# Reading the interface between a minibinder and RecR

The target is RecR, a bacterial protein involved in DNA repair by recombination. Its site is largely helical, with hydrophobic side chains set among polar ones and a glycine-containing loop alongside. The binder, 76 residues long, meets it with helices 2 and 3.

Target sequence: MFYPEPIERLIDNLTRLPGIGRKTATRLAFFLLNAKEGYITELSRSLVDIKEKIRLCSVCFNITDTDPCVICRDERRDKTSVCVVEESSHMMVIESSNPGHFRYHILHGVINPIEGVGPDDIRINELRDRVVREGITEVIVATNLNIEGNTTAHYIGEILKPYDVRITRIASGIPVGGDIVYIDPLTIKSSLENRKKL

Starting binder: GAEEFFEFALELAKENPPLYRPFRYQKLFYRKLRERYGKDSPVYKAGMKALKESSEQYQEEYKPDNEKMKEMIKNL

Computed backbone of the complex, before any changes:
Amino acid sequence: MFYPEPIERLIDNLTRLPGIGRKTATRLAFFLLNAKEGYITELSRSLVDIKEKIRLCSVCFNITDTDPCVICRDERRDKTSVCVVEESSHMMVIESSNPGHFRYHILHGVINPIEGVGPDDIRINELRDRVVREGITEVIVATNLNIEGNTTAHYIGEILKPYDVRITRIASGIPVGGDIVYIDPLTIKSSLENRKKL
Amino acid sequence: GAEEFFEFALELAKENPPLYRPFRYQKLFYRKLRERYGKDSPVYKAGMKALKESSEQYQEEYKPDNEKMKEMIKNL
């Protein structure tokens, strides 16, 4: 209650964002107070636009402003190969590596009984329907390599068993350019054991 | 079963604190998975397959000389 009400309201709204405390929100509010009017209008419009224009792709459930999304419309991509990810942000990271010509499927979560998330709470049934409808012959499961992601991967493998589809799982490795000093021991041991002849 | 596996794993991990917390989380995860869906459900079986696979990989990479752990993993 130290600032005029419009400033306090802005600070309060910014503080509701994850990872933003009141000190940071106050600094951001004063930056915006001193920003050019054109920037404020553009920022305001962009906030509204994500609520008005963003939807889920009816094919892959990616976050998109067009349906089907740009990837699903891309005729150069392999229509029978799908990479399954937990979230749209994971797809964007994978896509940035130029990984090939497959398409994506976004689960919007992983199986996690501690948080009350079951198989029907994420887009697994829709993946199965896609495999049948689109004649998918390969499913690459790129959920995170942890207990939730691995449980989800095995469940996908189980429900897709009745169909003639090749199911593969991403592998672990030391990141390219990574510093061995900071890599966990399990990853280092796995990388050494899986070493290949030059 | 999973309960016997985690009881054994946690006892071994008492002398290795960095392993203790991950095993406690995993024990909770699989217990809740069984309670919610039942041990005959496809989702619980998928979880147990994931546990077996990761435990076998861990055993081969870090504890090759623990024959009792190997036997308990086989019986998962």
């Amino acid at each position: 209650m130290f600032y005029p009400e419009p400033i306090e309201r802005l600070i309060d709204n910014l503080t509701r964002l994850p990872g933003i405390g009141r000190k940071t929100a106050t600094r951001l509010a004063f930056f915006l107070l001193n920003a050019k009017e054109g920037y404020i209008t553009e920022l305001s419009r962009s906030l509204v636009d994500i609520k008005e224009k963003i939807r889920l792709c009816s094919v892959c459930f990616n976050i998109t402003d067009t349906d089907p999304c740009v990837i699903c419309r891309d005729e150069r991509r392999d229509k029978t190969s799908v990479c399954v990810v937990e979230e749209s942000s994971h797809m964007m990271v994978i896509e940035s590596s130029n990984p090939g010509h497959f398409r994506y499927h976004i689960l919007h979560g992983v199986i996690n009984p501690i948080e009350g998330v079951g198989p029907d709470d994420i887009r697994i049934n829709e993946l199965r329907d896609r495999v049948v409808r689109e004649g998918i012959t390969e499913v690459i499961v790129a959920t995170n390599l942890n207990i939730e992601g691995n449980t989800t991967a095995h469940y996908i493998g189980e429900i897709l068993k009745p169909y003639d589809v090749r199911i593969t799982r991403i592998a672990s490795g030391i990141p390219v350019g990574g510093d061995i000093v900071y890599i966990d021991p399990l990853t280092i041991k796995s990388s050494l054991e899986n070493r290949k002849k030059l | 079963g999973a309960e016997e596996f985690f009881e054994f794993a946690l006892e071994l991990a008492k002398e290795n604190p960095p392993l203790y917390r991950p095993f406690r989380y995993q024990k909770l995860f699989y217990r809740k998975l069984r309670e919610r869906y039942g041990k005959d459900s496809p989702v619980y079986k998928a979880g147990m397959k994931a546990l077996k696979e990761s435990s076998e990989q861990y055993q081969e990479e870090y504890k090759p000389d623990n024959e009792k752990m190997k036997e308990m993993i086989k019986n998962l």

All structures and binding effects here are computed rather than measured, and may be mistaken.

Binder helix 2 lies against target P113, I114, I147 and E148, while helix 3 runs past target N150, H154 and Y155 toward L186 and K189. Every residue numbered above 100 is the target's, and the rest are the binder's. Each mutant is built on and compared with the template, the best design so far, which is initially the starting binder.

## The middle of helix 3

Q: Does A50Q+E60T strengthen the binder's hold on the target?

A: No, predicted binding stays roughly where it was. A50 rests against target N150 and H154; glutamine adds a hydrogen bond to N150 but leaves H154. Position 60 only grazes the target as either residue. Elsewhere, binder Y37 gains a hydrogen bond while R36 and E61 lose theirs, so the changes may cancel. The template is unchanged.

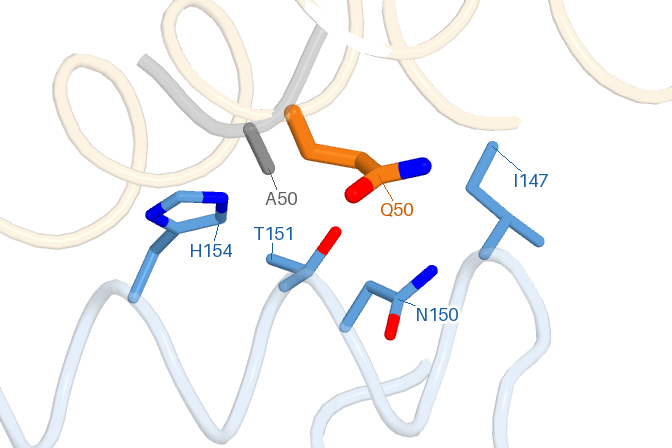
A50Q near target I147, N150, T151 and H154, with the old side chain gray, the new one orange and target residues blue. These views use one predicted model apiece and draw its polar contacts as dashes; the text counts only contacts that most of the models share.

Q: Is A46K harmful or helpful?

A: Very harmful, apparently: the mutant has no reliable predicted binding position. A46 sits against the rings of target H154 and Y155. Alanine lets a helix approach closely, and a long, charged lysine probably cannot fit the same space.

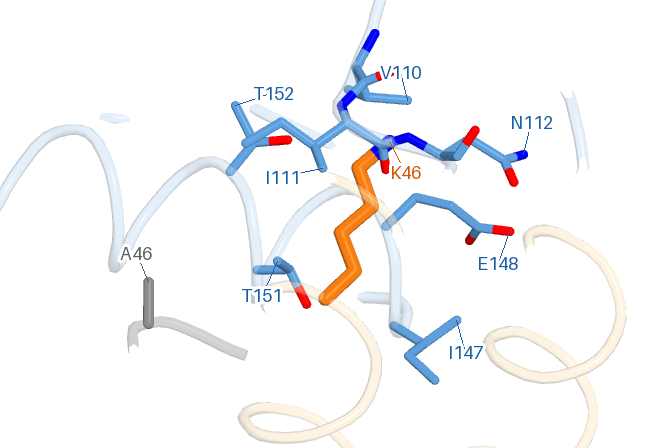
A46K overlaid on the template's pose, with target residues including I111, I147, T151 and T152.

Q: True or false: A46Q+K49S strengthens binding to the target.

A: False; predicted binding gets much weaker, and the binder's placement becomes uncertain. Serine removes a like-charge pairing between K49 and target K161, but also shortens a side chain that lay against H154. Glutamine again enlarges position 46. Crowding there would fit the A46K result, though either mutation could contribute.

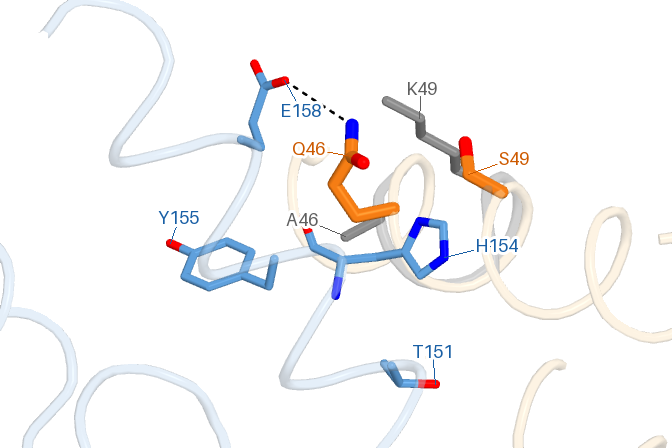
A46Q+K49S beside target T151, H154, Y155 and E158.

## Across both contact helices

Q: Does F29I+L33I tighten the binder's grip?

A: No, binding is expected to weaken sharply, and no dependable complex emerges. F29, on helix 2, spreads its ring across target N112, P113, I114, I147, E148 and T151, while L33 touches P113. Isoleucine is still hydrophobic, but it lacks the ring's broad face and branches close to the backbone. Shape seems to matter at one or both positions.

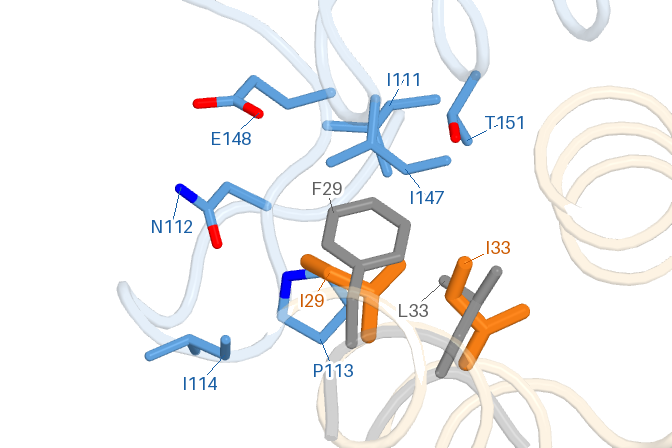
F29I+L33I with target residues including P113, I114, I147 and T151.

Q: Is A50S harmful or helpful?

A: Neither, going by the prediction. Serine keeps alanine's contacts with target N150 and H154, and its hydroxyl finds no hydrogen bond across the interface. Binder R36 loses contact with target G116, and Y58 with L186, at no evident cost. The template stays.

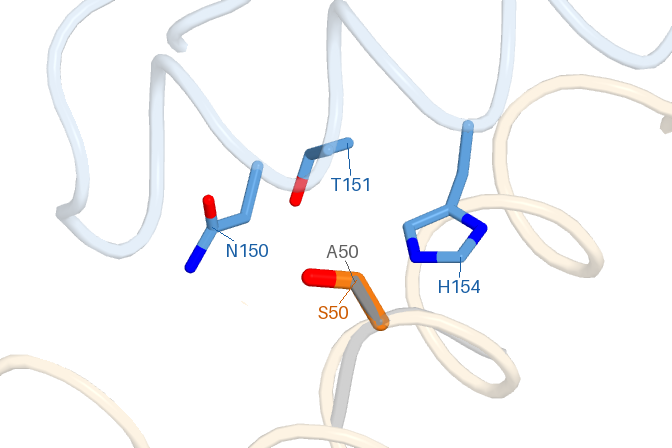
A50S next to target N150, T151 and H154.

Q: True or false: A46H+E60V improves binding.

A: False; modelled binding falls steeply, leaving the arrangement unresolved. E60 only brushes target K189 and E193, and its replacement was tolerated in A50Q+E60T. The likelier cause is therefore a histidine ring forced against target H154 and Y155 where alanine fitted, although this pair does not isolate it.

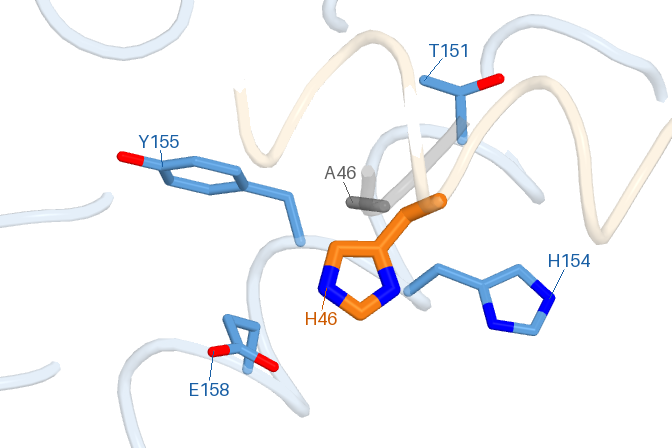
A46H with target T151, H154, Y155 and E158.

Q: Does A50F+E61G strengthen the hold on the target?

A: No, predicted binding is far weaker, with no clear placement for the binder. Phenylalanine may be too bulky and rigid for the spot beside target N150 and H154. E61 lay against target K189 and S190, with a backbone hydrogen bond to K189; glycine removes its side chain and tends to loosen helices. Either could explain the loss.

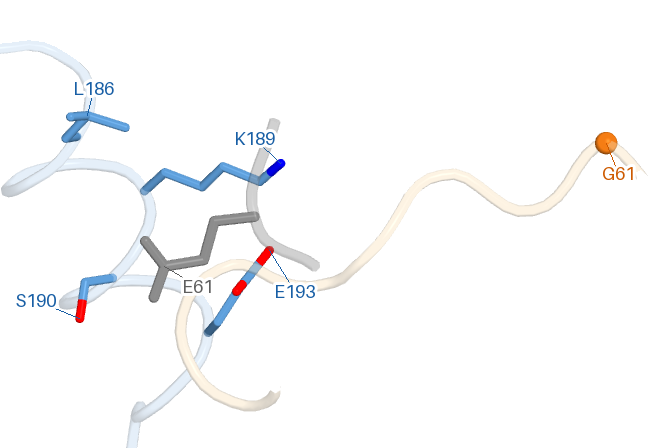
E61G overlaid on the template's pose, near target L186, K189, S190 and E193.

Q: Is Y25R+A50T harmful or helpful?

A: Neither, apparently, in the computed complex. Y25 lies on target I114, I147 and E148 and hydrogen-bonds to E148. Arginine keeps I114 and forms a salt bridge with E148, but gives up I147. T50 touches target I147 and N150, and hydrogen-bonds to the T151 side chain and the backbone of N150 and T151. A gain at 50 might offset a loss at 25, but the effects cannot be separated. Neither mutation is carried forward from this mutant.

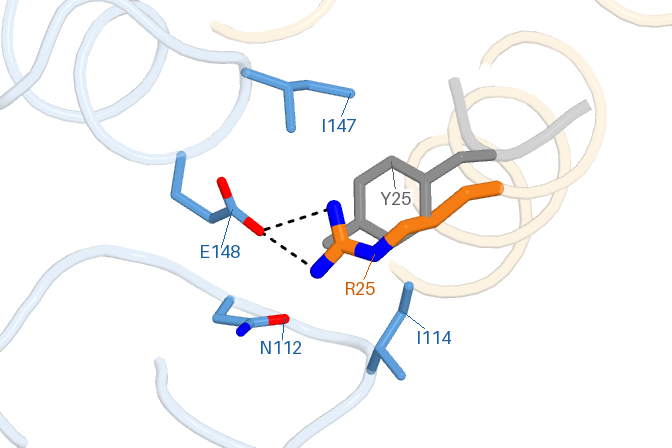
Y25R beside target N112, I114, I147 and E148.

Q: True or false: Y58P strengthens binding.

A: False; binding is predicted to be much poorer, and the complex is ill-defined. Y58 touches target L186, but A50S lost that contact without apparent harm. The larger problem is probably proline itself, which lacks the backbone NH that a helix needs and could distort helix 3.

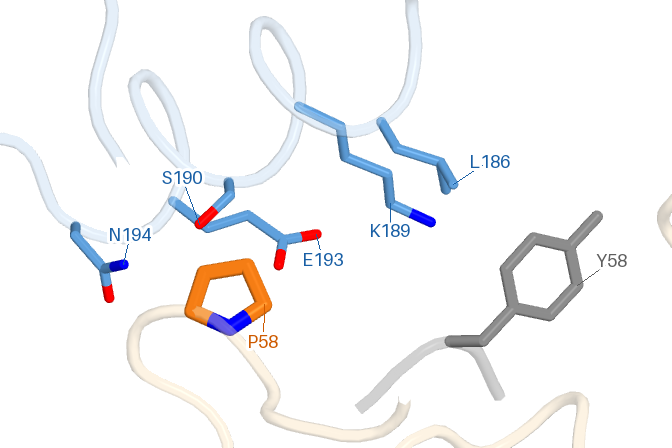
Y58P overlaid on the template's pose, near target L186, K189, S190, E193 and N194.

## Helix 2 and the target's P113 to P119 stretch

Q: Does F29L+Y30R strengthen the binder's grip?

A: No, expected binding drops a long way, and the model offers no trustworthy placement. Leucine can cover less of the target's P113, I114 and I147 patch than the F29 ring, while arginine puts a charge where Y30 met hydrophobic I147. As with F29I+L33I, the result suggests a need for the ring at 29, but that position is not tested alone.

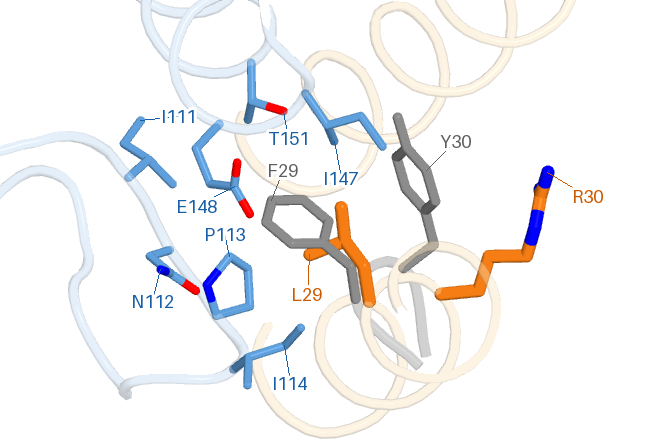
F29L+Y30R with target residues including P113, I114, I147 and E148.

Q: Is Y37I harmful or helpful?

A: Very harmful, by prediction, with the bound position left in doubt. Y37 rests on target P119, just past the glycine-containing loop. Flat aromatic rings sit well against proline and exposed backbone, and the shorter, branched isoleucine probably cannot reproduce that fit.

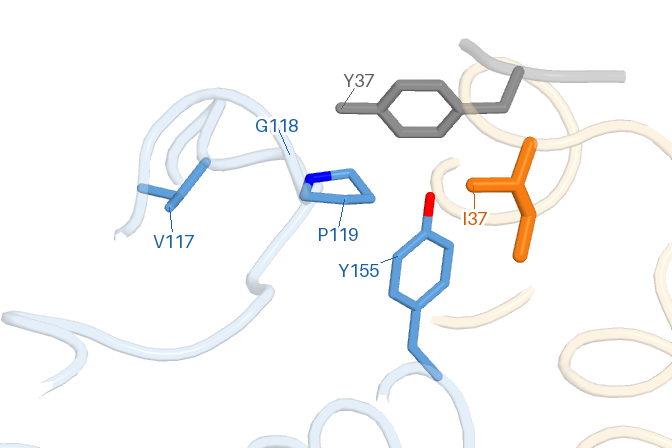
Y37I near target V117, G118, P119 and Y155.

Q: True or false: Y37V improves binding to the target.

A: False; computed binding is far weaker, again without a well-defined complex. Valine has even less reach toward target P119 than isoleucine. Together these mutants suggest that hydrophobicity alone is not enough at 37. The starting binder remains the template.

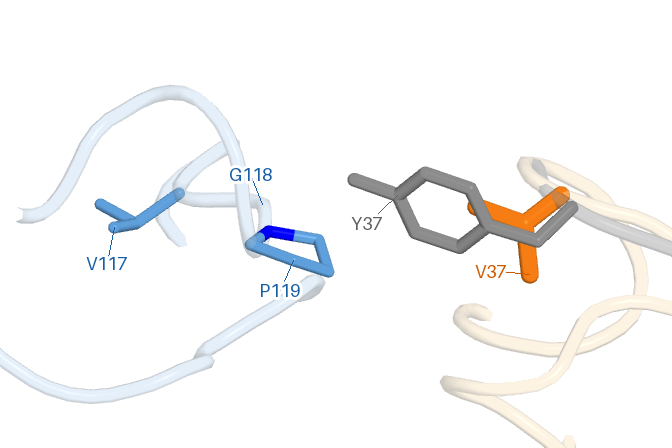
Y37V overlaid on the template's pose, beside target V117, G118 and P119.

## The L186 patch and the main contact surface

Q: Does Q57M strengthen the binder's hold on the target?

A: Yes, it is predicted to strengthen binding. Q57, on helix 3, merely skims target S190, whereas methionine settles against L186. A flexible nonpolar side chain suits an exposed leucine, which plausibly explains the gain. Other contacts shift too: binder R36 moves its hydrogen bond from the G116 backbone to that of P113, A50 trades H154 for T151, and Y30 leaves I147. The Q57M mutant becomes the template.

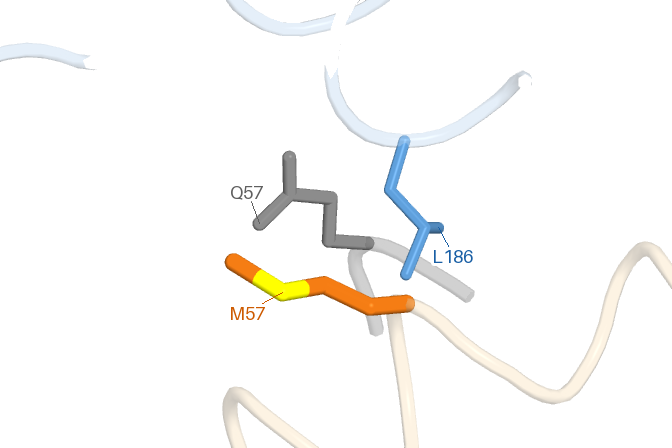
Q57M at target L186, with the earlier binder overlaid on the mutant's pose.

Q: Is K32F harmful or helpful?

A: Harmful, apparently: predicted binding declines. Both lysine and phenylalanine touch target P113 and I114, so the ring finds no new partner, and binder A50 loses its contact with T151. Lysine can lay its carbon chain on a hydrophobic patch while keeping its charge in water, but the contacts do not clearly explain the drop. K32 stays.

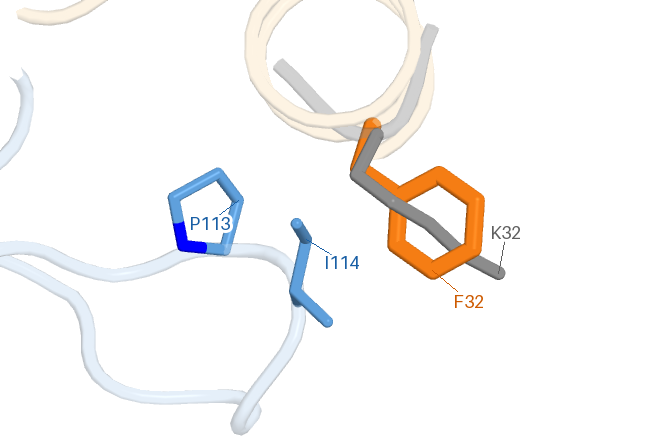
K32F against target P113 and I114.

Q: True or false: L28E+P42K strengthens binding.

A: False; modelled binding gets much weaker. E28 still touches target I114, but sets a charge against a hydrophobic side chain that leucine matched. K42 keeps proline's contact with target Y155 and also reaches E158. Binder R21 gains a salt bridge to E148, yet Y25 no longer lies on I147 and E148, and R36 loses its hydrogen bond to P113. Poorer packing along helix 2 may be responsible, though neither mutation is tested separately.

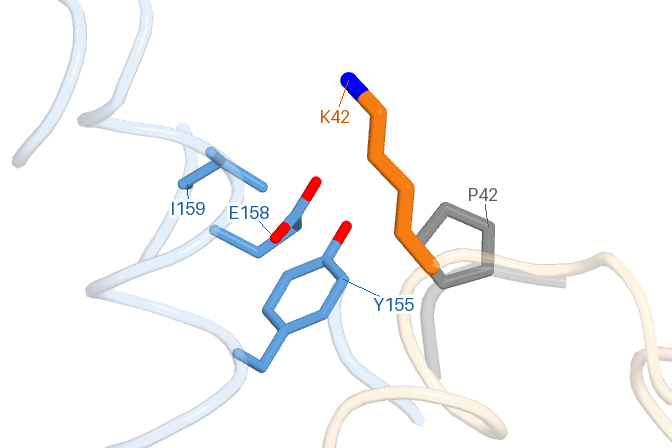
P42K near target Y155, E158 and I159.

Q: Does Y37F+A50T tighten the hold on the target?

A: Yes, predicted binding improves. In the current template, Y37 makes only glancing contact with the target; phenylalanine keeps the ring, drops the hydroxyl and rests on P113 and G118. T50 keeps alanine's contacts with target N150 and T151, adds I147, and hydrogen-bonds to both the side chain and backbone of T151. Threonine's methyl and hydroxyl seem suited to this mixed surface. Binder F29 loses contact with E148. The gain belongs to the pair, and both mutations are kept.

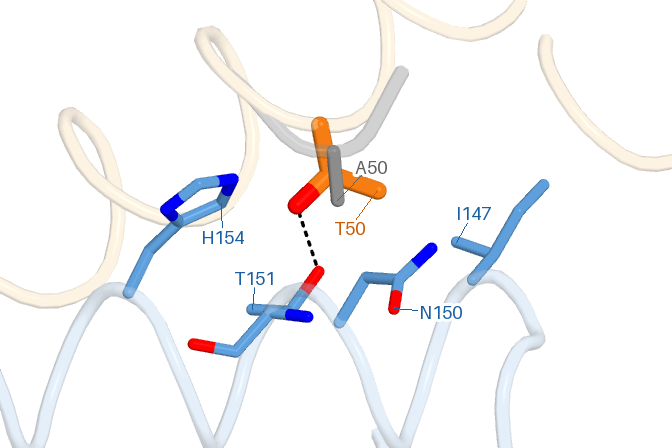
A50T with target I147, N150, T151 and H154.

## What RecR asks of a binder

The best design carries Y37F+A50T+Q57M. It is predicted to bind far better than the starting binder, with a confidently modelled interface.

Final binder: GAEEFFEFALELAKENPPLYRPFRYQKLFYRKLRERFGKDSPVYKAGMKTLKESSEMYQEEYKPDNEKMKEMIKNL

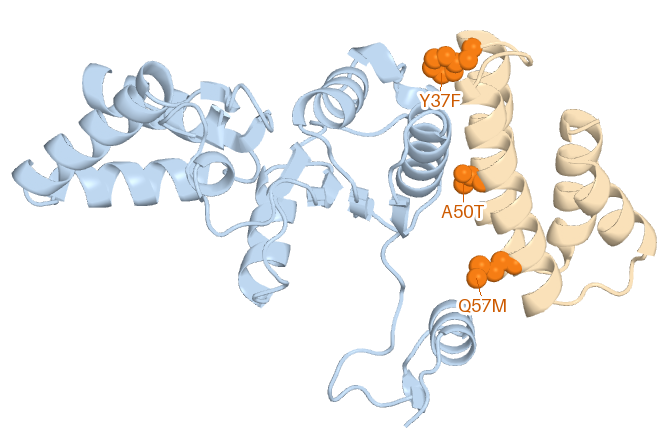
The whole final complex, with the target pale blue, the binder pale orange and the side chains that differ from the start as orange spheres.

On binder helix 2, the predictions favor nonpolar cover for target P113, I114 and I147, centered on F29 and supported by Y25, L28, L33 and the carbon chain of K32. Y25 also hydrogen-bonds to target E148. Position 37 appears to need an aromatic ring near the target's loop.

On helix 3, they favor a small alanine at 46 against target H154 and Y155, flanked by P42, V43 and K49, with E53 hydrogen-bonding to H154. Position 50 accepts several polar residues, and threonine bonds to target T151 in the best design. Methionine at 57, against target L186, is the only mutation predicted to help on its own.

The predictions argue against isoleucine or valine at 37, phenylalanine at 32, proline at 58 and larger side chains at 46. With less certainty, because these came in pairs, they also discourage losing the ring at 29, a charge at 28 or 30, a bulky ring at 50 and glycine at 61.